A binder for this site on copper resistance protein C, from Pseudomonadota, faces mixed chemistry: strands whose backbone can form hydrogen bonds, nonpolar side chains beside histidines and charged groups, and adjoining loops. Covering such a surface means shielding its greasy parts while compensating polar groups for the water they lose.

The target's sequence is: MMTLAKHGITSLIVGGMLFSSQVLAHAHIDTANPADGANVSSPKTISLTFTESLELPFSGIELTNADGQAVPLGDSALRNKDMTLTAPVTKALTPGEYEIKWHALSTDGHKTDGDYHFNVTP

The starting design, a 66-residue minibinder, is: GGHVRYQTPADVPIMAAMKALDRRSKASDDPDEKRRLVAQMHELHQRLFPDSGPAIDGATWARPLQ

A model of the two together, with the target as the first chain:
Amino acid sequence: MMTLAKHGITSLIVGGMLFSSQVLAHAHIDTANPADGANVSSPKTISLTFTESLELPFSGIELTNADGQAVPLGDSALRNKDMTLTAPVTKALTPGEYEIKWHALSTDGHKTDGDYHFNVTP
Amino acid sequence: GGHVRYQTPADVPIMAAMKALDRRSKASDDPDEKRRLVAQMHELHQRLFPDSGPAIDGATWARPLQ
Repeated sequence: MMTLAKHGITSLIVGGMLFSSQVLAHAHIDTANPADGANVSSPKTISLTFTESLELPFSGIELTNADGQAVPLGDSALRNKDMTLTAPVTKALTPGEYEIKWHALSTDGHKTDGDYHFNVTP
Repeated sequence: GGHVRYQTPADVPIMAAMKALDRRSKASDDPDEKRRLVAQMHELHQRLFPDSGPAIDGATWARPLQ
């Protein structure tokens, strides 16, 4: 009776949804430890879980102290189906504000980067 | 508040070139060729992520030679 005409219109709508899916393919932070804005004791590891799997050679974490000085981190690694980027904190952090800069290349070939801050308490 | 930045159309050929260099580096048995490819990948990485400091992450190609 009416079902065939609706299937044609549905196909057009599905095409529009595919474009929206491509925009959502970028890797975004789902969970961060330390969290954005957190007040924590000196962490042993920085752990960033993304919404997409990453390419380790083209993804990374940088840590900067309140004076703008780079804080060395240990070797980065991927966990959790390549969705979690980790870096060890090799020396205890002094109290103060820290900036995390991160960059990610997803296995889908999309690039994102960003930054956030956290605080280390005495 | 954190900030997030997305790729631009200008990034697309750079990302493709990096993927090709990575493939060539993994396939190479020649230490001099690997060194050249690593240098090229480092330069392209800086163009993709200009706000990043020196490449000090755990990626093999980004580590200084001992």

Every structure and outcome here is computed rather than measured, and may be mistaken. Each variant makes one or more replacements in the binder and is compared with the running best from which it is made.

Is the Met15Ile/Gly53Asp variant predicted to bind better than the starting design, worse, or the same? Better. In the binder's first helix, Met15 lies against the target's Leu105, His110 and Lys111, whereas the branched isoleucine meets Leu105 and Gly109. Binder loop position 53 keeps its backbone hydrogen bond to the target's Glu62. Both new residues are less flexible, which may help, but neither can be credited alone. Both are carried forward.

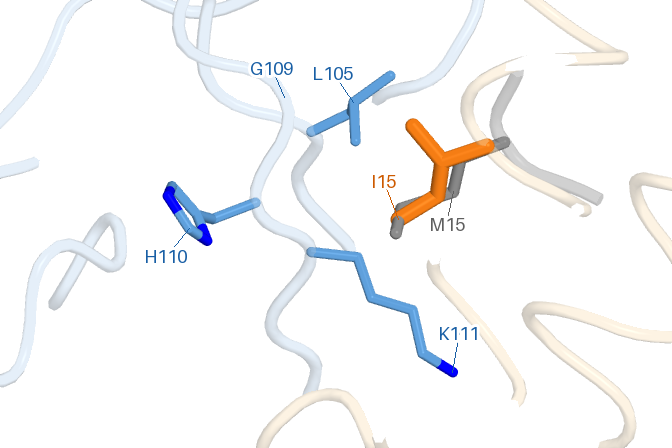
Met15Ile is shown with the old side chain gray, the new one orange, and target residues Leu105, Gly109, His110 and Lys111 blue. Each close-up shows one of several predicted models, with close polar atoms joined by dashes; the text follows the consensus of the predictions, so the two can differ.

Does Ser52Tyr reduce predicted binding to the target? No, binding holds. The loop serine only grazes the target's Glu62 and His103, while tyrosine rests against both. The binder's Asp22 also comes near the target's Glu55, and repulsion may offset the added contact. The running best keeps serine.

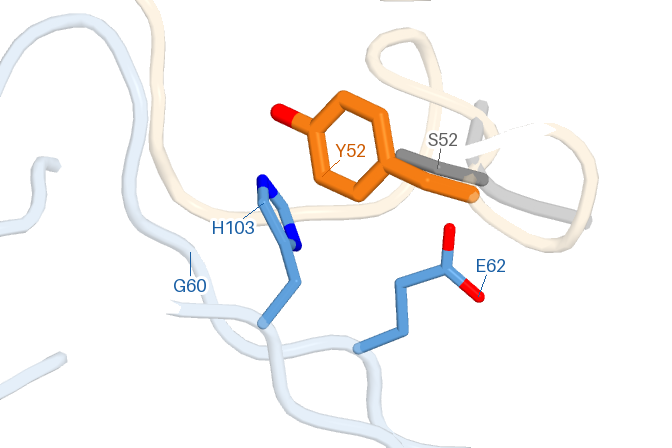
Ser52Tyr is shown with target residues Gly60, Glu62 and His103.

Would Thr60Arg be expected to give a better binder than the running best? No, an equivalent one. Threonine, in the third helix, has no lasting partner, and arginine merely brushes the target's Asp75 and Ser76, apparently too lightly to matter. Threonine stays.

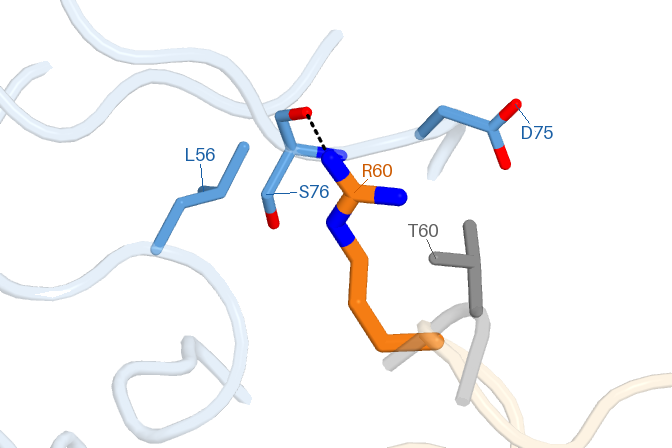
Thr60Arg is shown with target residues Leu56, Asp75 and Ser76.

Is predicted binding increased, decreased or unchanged by Gln7Pro? Greatly decreased. Gln7, just past the binder's strand, lies against the target's His110 and Lys111 and pairs backbone to backbone with Lys111. Proline has no amide hydrogen and restricts backbone shape, so it probably disrupts that pairing. The variant cannot be placed reliably on the target and is dropped.

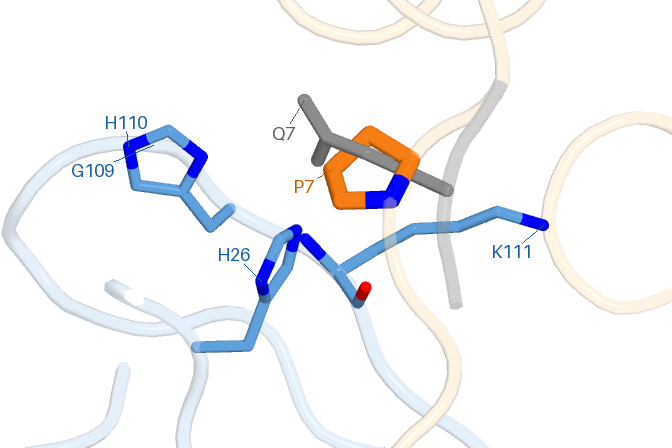
Gln7Pro is laid onto the earlier design's pose, beside target residues His26, His110 and Lys111.

Is Tyr6Gln/Leu48Gln predicted to bind better than the running best, worse, or the same? Far worse. Tyr6, on the binder's strand, contacts the target's His26, His28 and Thr112 and hydrogen-bonds to His28. Leu48, in the second helix, meets the target's Lys111 through packing and a backbone hydrogen bond. Polar glutamines may substitute poorly for these surfaces, but no dependable complex emerges, and the blame cannot be divided. Neither is kept.

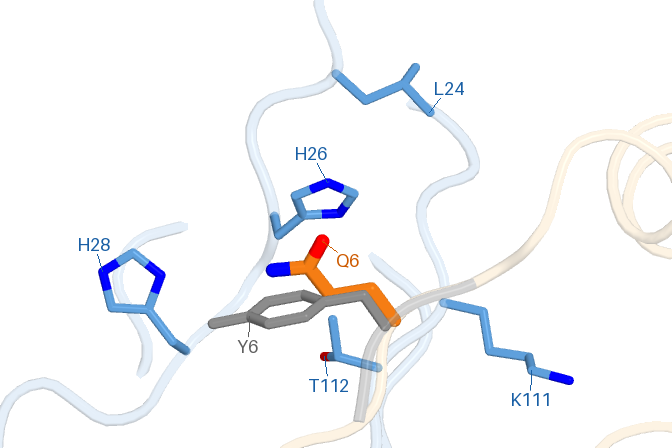
Tyr6Gln is shown with target residues His26, His28 and Thr112.

Does Lys19Leu reduce modelled binding? No, it increases it. Lysine, in the first helix, only skims the target's Glu55, Thr107 and Gly109. Leucine settles against the target's Phe58 and Leu105, a nonpolar pair that plausibly suits a hydrocarbon side chain better than a charged one. Leu19 joins the running best.

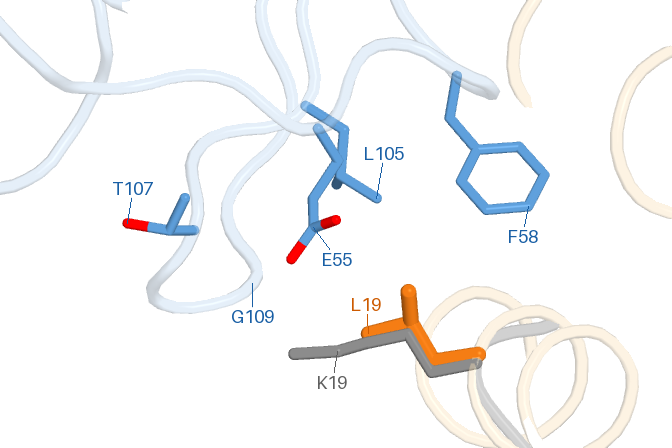
Lys19Leu is shown with target residues Glu55, Phe58, Leu105 and Thr107.

Would Thr60Arg, made on this running best, be expected to give a better binder? Yes, a far better one. Here threonine rests on the target's Asp75, whereas arginine hydrogen-bonds to the backbone of the target's Leu56 and Ser59. Its long side chain ends in hydrogen-bond donors that seem well suited to this loop. Only Leu19 distinguishes this variant from the earlier Thr60Arg, so leucine may seat the binder where arginine can reach the loop. Arg60 is carried forward.

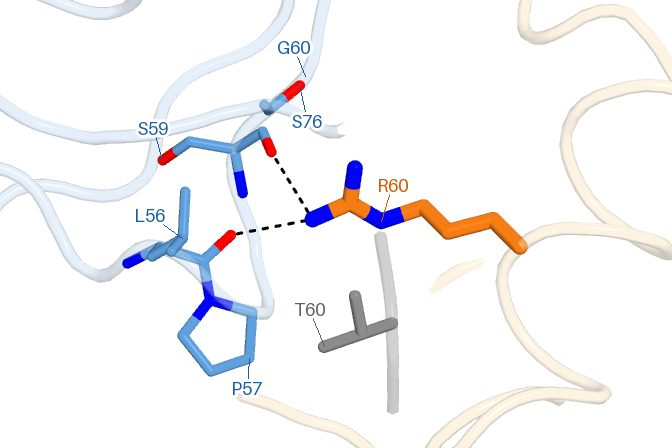
Thr60Arg is shown with the old binder laid onto the new pose, beside target residues Leu56, Pro57 and Ser59.

Is computed binding increased, decreased or unchanged by His45Tyr? Decreased. Either ring, projecting from the second helix, contacts the target's Phe58 and His103 and hydrogen-bonds to His103. Elsewhere, however, contacts with the target's Glu62, Lys101 and Lys111 are lost, suggesting that the larger tyrosine shifts the binder. Histidine stays.

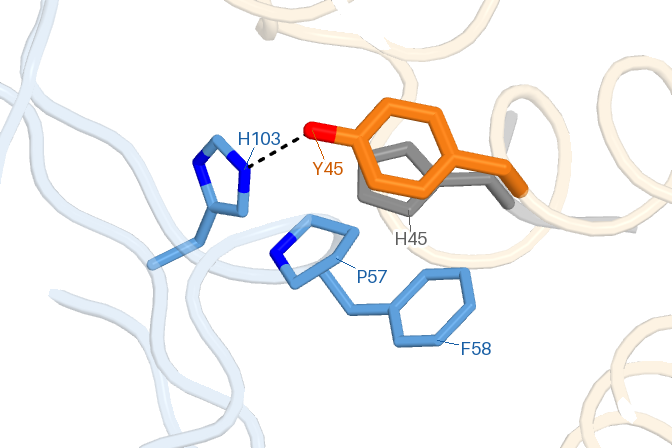
His45Tyr is shown with target residues Pro57, Phe58 and His103.

Is Gln7Glu predicted to bind better than the running best, worse, or the same? About the same. Glutamate, similar in shape to glutamine, preserves the backbone pairing with the target's Lys111 and adds hydrogen bonds to its His26 and His110. Meanwhile, the binder's Gly2 and His3 lose backbone hydrogen bonds to the target, perhaps cancelling the gain. Glutamine is retained.

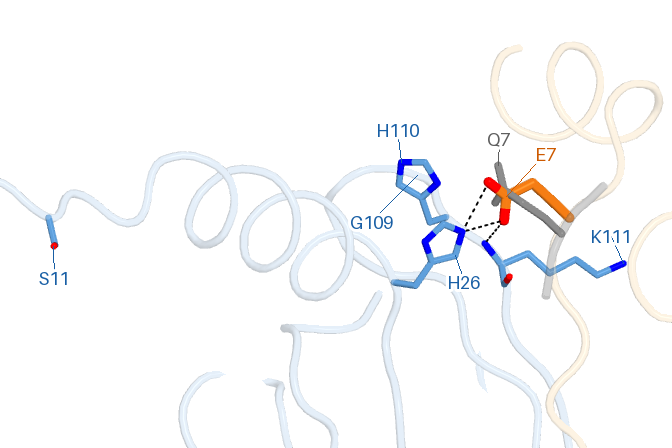
Gln7Glu is shown with target residues His26, His110 and Lys111.

Does Arg60Phe reduce predicted binding? Yes, sharply. Phenylalanine leans on the target's Pro57, but its ring cannot supply arginine's hydrogen bonds to the backbone of Leu56 and Ser59, which likely explains much of the loss. The binder's Trp61 also loses contact with the target's Phe58. Arginine stays.

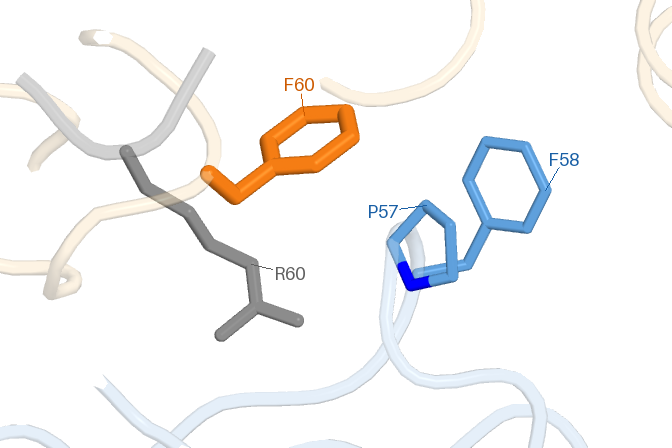
Arg60Phe is shown with the old binder laid onto the new pose, beside target residues Pro57 and Phe58.

Would Asp11Tyr be expected to give a better binder? No, a far worse one. Asp11, in the first helix, sits against the target's Lys111 and forms a salt bridge with it. Tyrosine removes the charge and adds bulk. Either could be responsible, but the modelled complex is too uncertain to tell. Aspartate is kept.

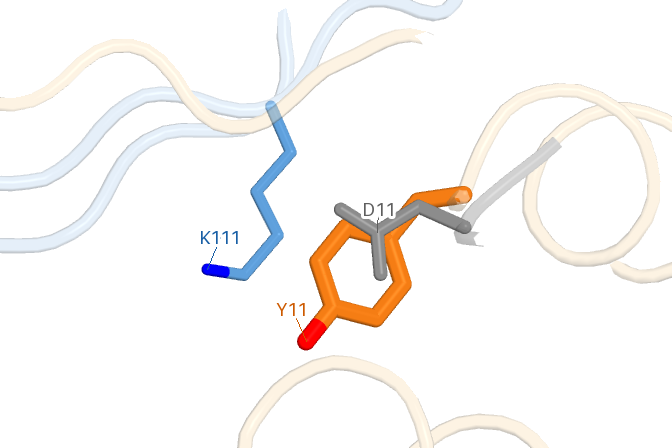
Asp11Tyr is shown with target residue Lys111.

Is predicted binding increased, decreased or unchanged by Gln7Pro with the binder's Leu19 and Arg60 in place? Greatly decreased again. Glutamine still pairs with the backbone of the target's Lys111, while the proline variant finds no trustworthy position. Gains elsewhere apparently cannot compensate for disturbing this backbone, and the variant is discarded.

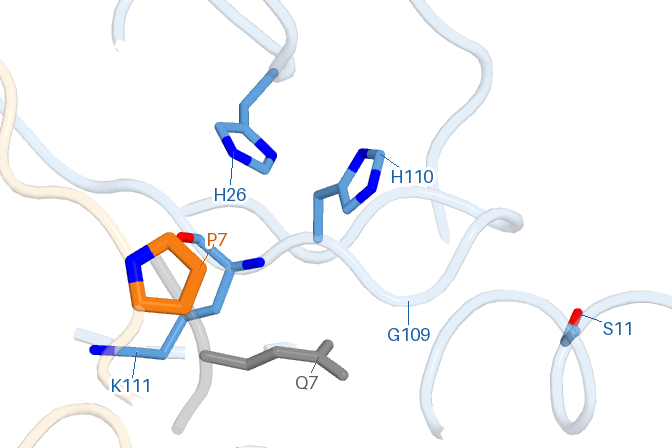
Gln7Pro is shown with target residues His26, Gly109, His110 and Lys111.

Is Ile56Leu predicted to bind better than the running best, worse, or the same? Worse. Both isomers touch the target's Glu62 from the third helix, so the local contacts do not explain it. The binder's Asp51 does lose its backbone hydrogen bond to the target's Lys101, which may reflect a shifted fit. Isoleucine stays.

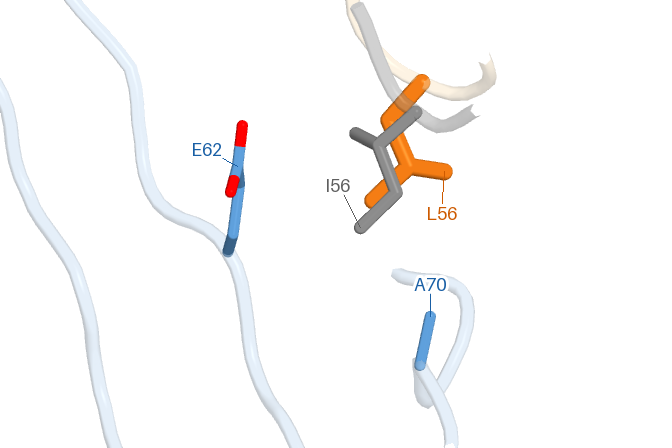
Ile56Leu is shown with target residues Glu62 and Ala70.

Does Asp53Ser/Ile56Glu reduce computed binding? Yes, it does. The target's Glu62 loses both the backbone hydrogen bond from binder position 53 and the packing from position 56, and the new residues make only glancing contact. The Asp51 bond to the target's Lys101 also goes. Repulsion between the glutamates may contribute, though the two replacements cannot be separated. Neither is carried forward.

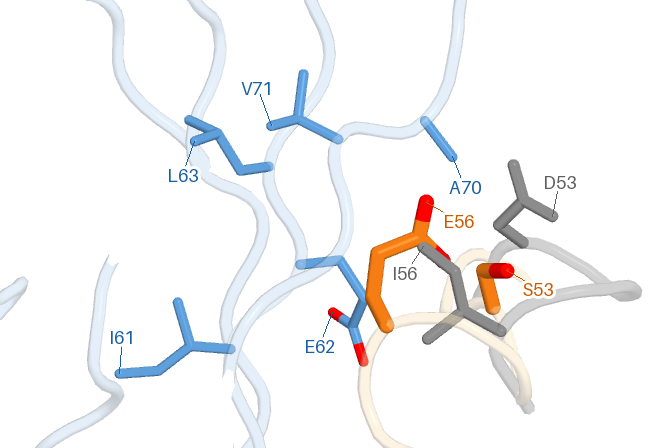
Asp53Ser/Ile56Glu is shown with target residues Ile61, Glu62 and Leu63.

Would Phe49Tyr be expected to give a better binder? No, a worse one. Either ring at this loop position lies against the target's His103, Lys111 and Asp113. The binder's Ser52 gains a hydrogen bond to the target's Glu62, but binder Leu48 loses its backbone bond to Lys111, so accommodating the hydroxyl may distort the loop. Phenylalanine stays.

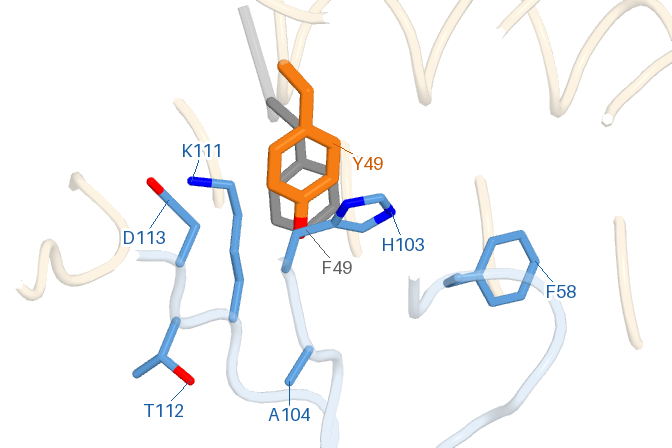
Phe49Tyr is shown with target residues His103, Lys111 and Asp113.

Is modelled binding increased, decreased or unchanged by Trp61Leu? Increased. In the running best, this third-helix tryptophan contacts the target's Phe58, whereas leucine meets both Pro57 and Phe58. The smaller side chain may let the helix settle closer: Arg60 gains a hydrogen bond to the target's His103, and the binder's Arg63 now rests against the target's Asp75. Leu61 is carried forward.

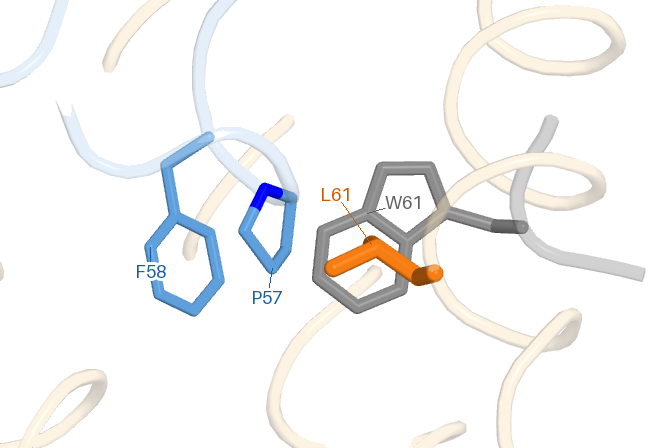
Trp61Leu is shown with the old binder laid onto the new pose, beside target residues Pro57 and Phe58.

Is Arg60Tyr predicted to bind better than the running best, worse, or the same? Far worse. Arginine lies on the target's Pro57 and hydrogen-bonds to its His103 and to the backbone of its Leu56, Pro57 and Ser59. Tyrosine holds no consistent contact, presumably because a rigid ring with one hydroxyl cannot reproduce that network. Arginine stays.

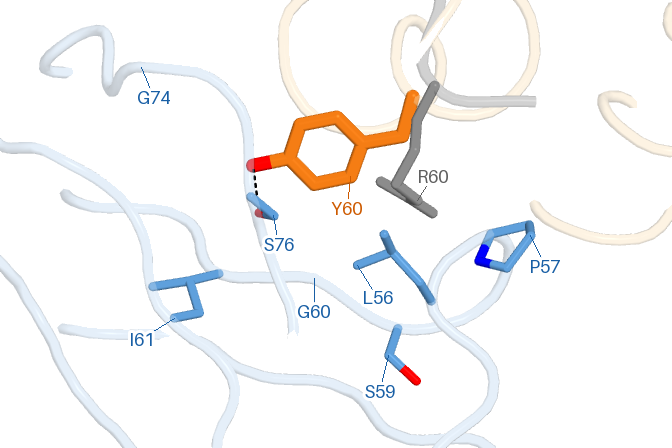
Arg60Tyr is shown with target residues Leu56, Pro57 and Ser59.

The overall best design is Met15Ile/Lys19Leu/Gly53Asp/Thr60Arg/Trp61Leu. It is predicted to bind far better than the start, and its interface is modelled with confidence.

Its sequence is: GGHVRYQTPADVPIIAAMLALDRRSKASDDPDEKRRLVAQMHELHQRLFPDSDPAIDGARLARPLQ

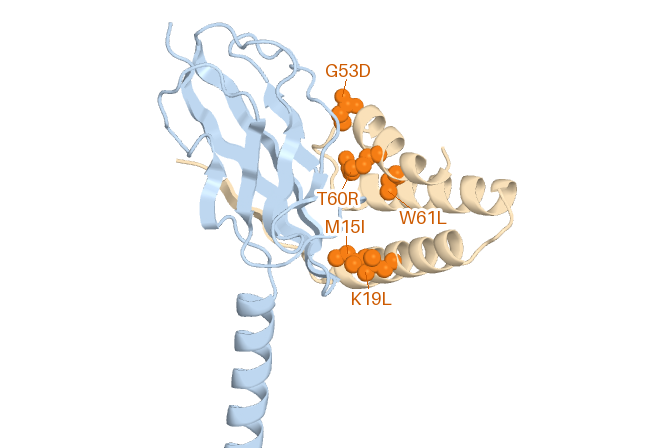
The final complex is shown with the target pale blue, the binder pale orange, and the side chains that differ from the start as orange spheres.

The predictions favor a binder that pairs its backbone with the target's Asp115, Asp113 and Lys111 through positions 3, 5 and 7, with glutamine or glutamate serving equally at 7. Around the target's Lys111 they favor acidic Asp11 and nonpolar Phe49, and keeping the combination of Tyr6 and Leu48. The target's nonpolar Pro57, Phe58 and Leu105 suit aliphatic side chains, notably leucine at binder positions 19 and 61, while Ile15 is supported only together with Asp53. With Leu19 present, position 60 calls for arginine, which hydrogen-bonds to the target's loop backbone.

The same predictions argue against proline at binder position 7, aromatic rings at 60, tyrosine in place of Asp11, His45 or Phe49, and even the conservative exchange of Ile56 for leucine. They favor side chains that match their own patch of the target while leaving the surrounding hydrogen bonds intact.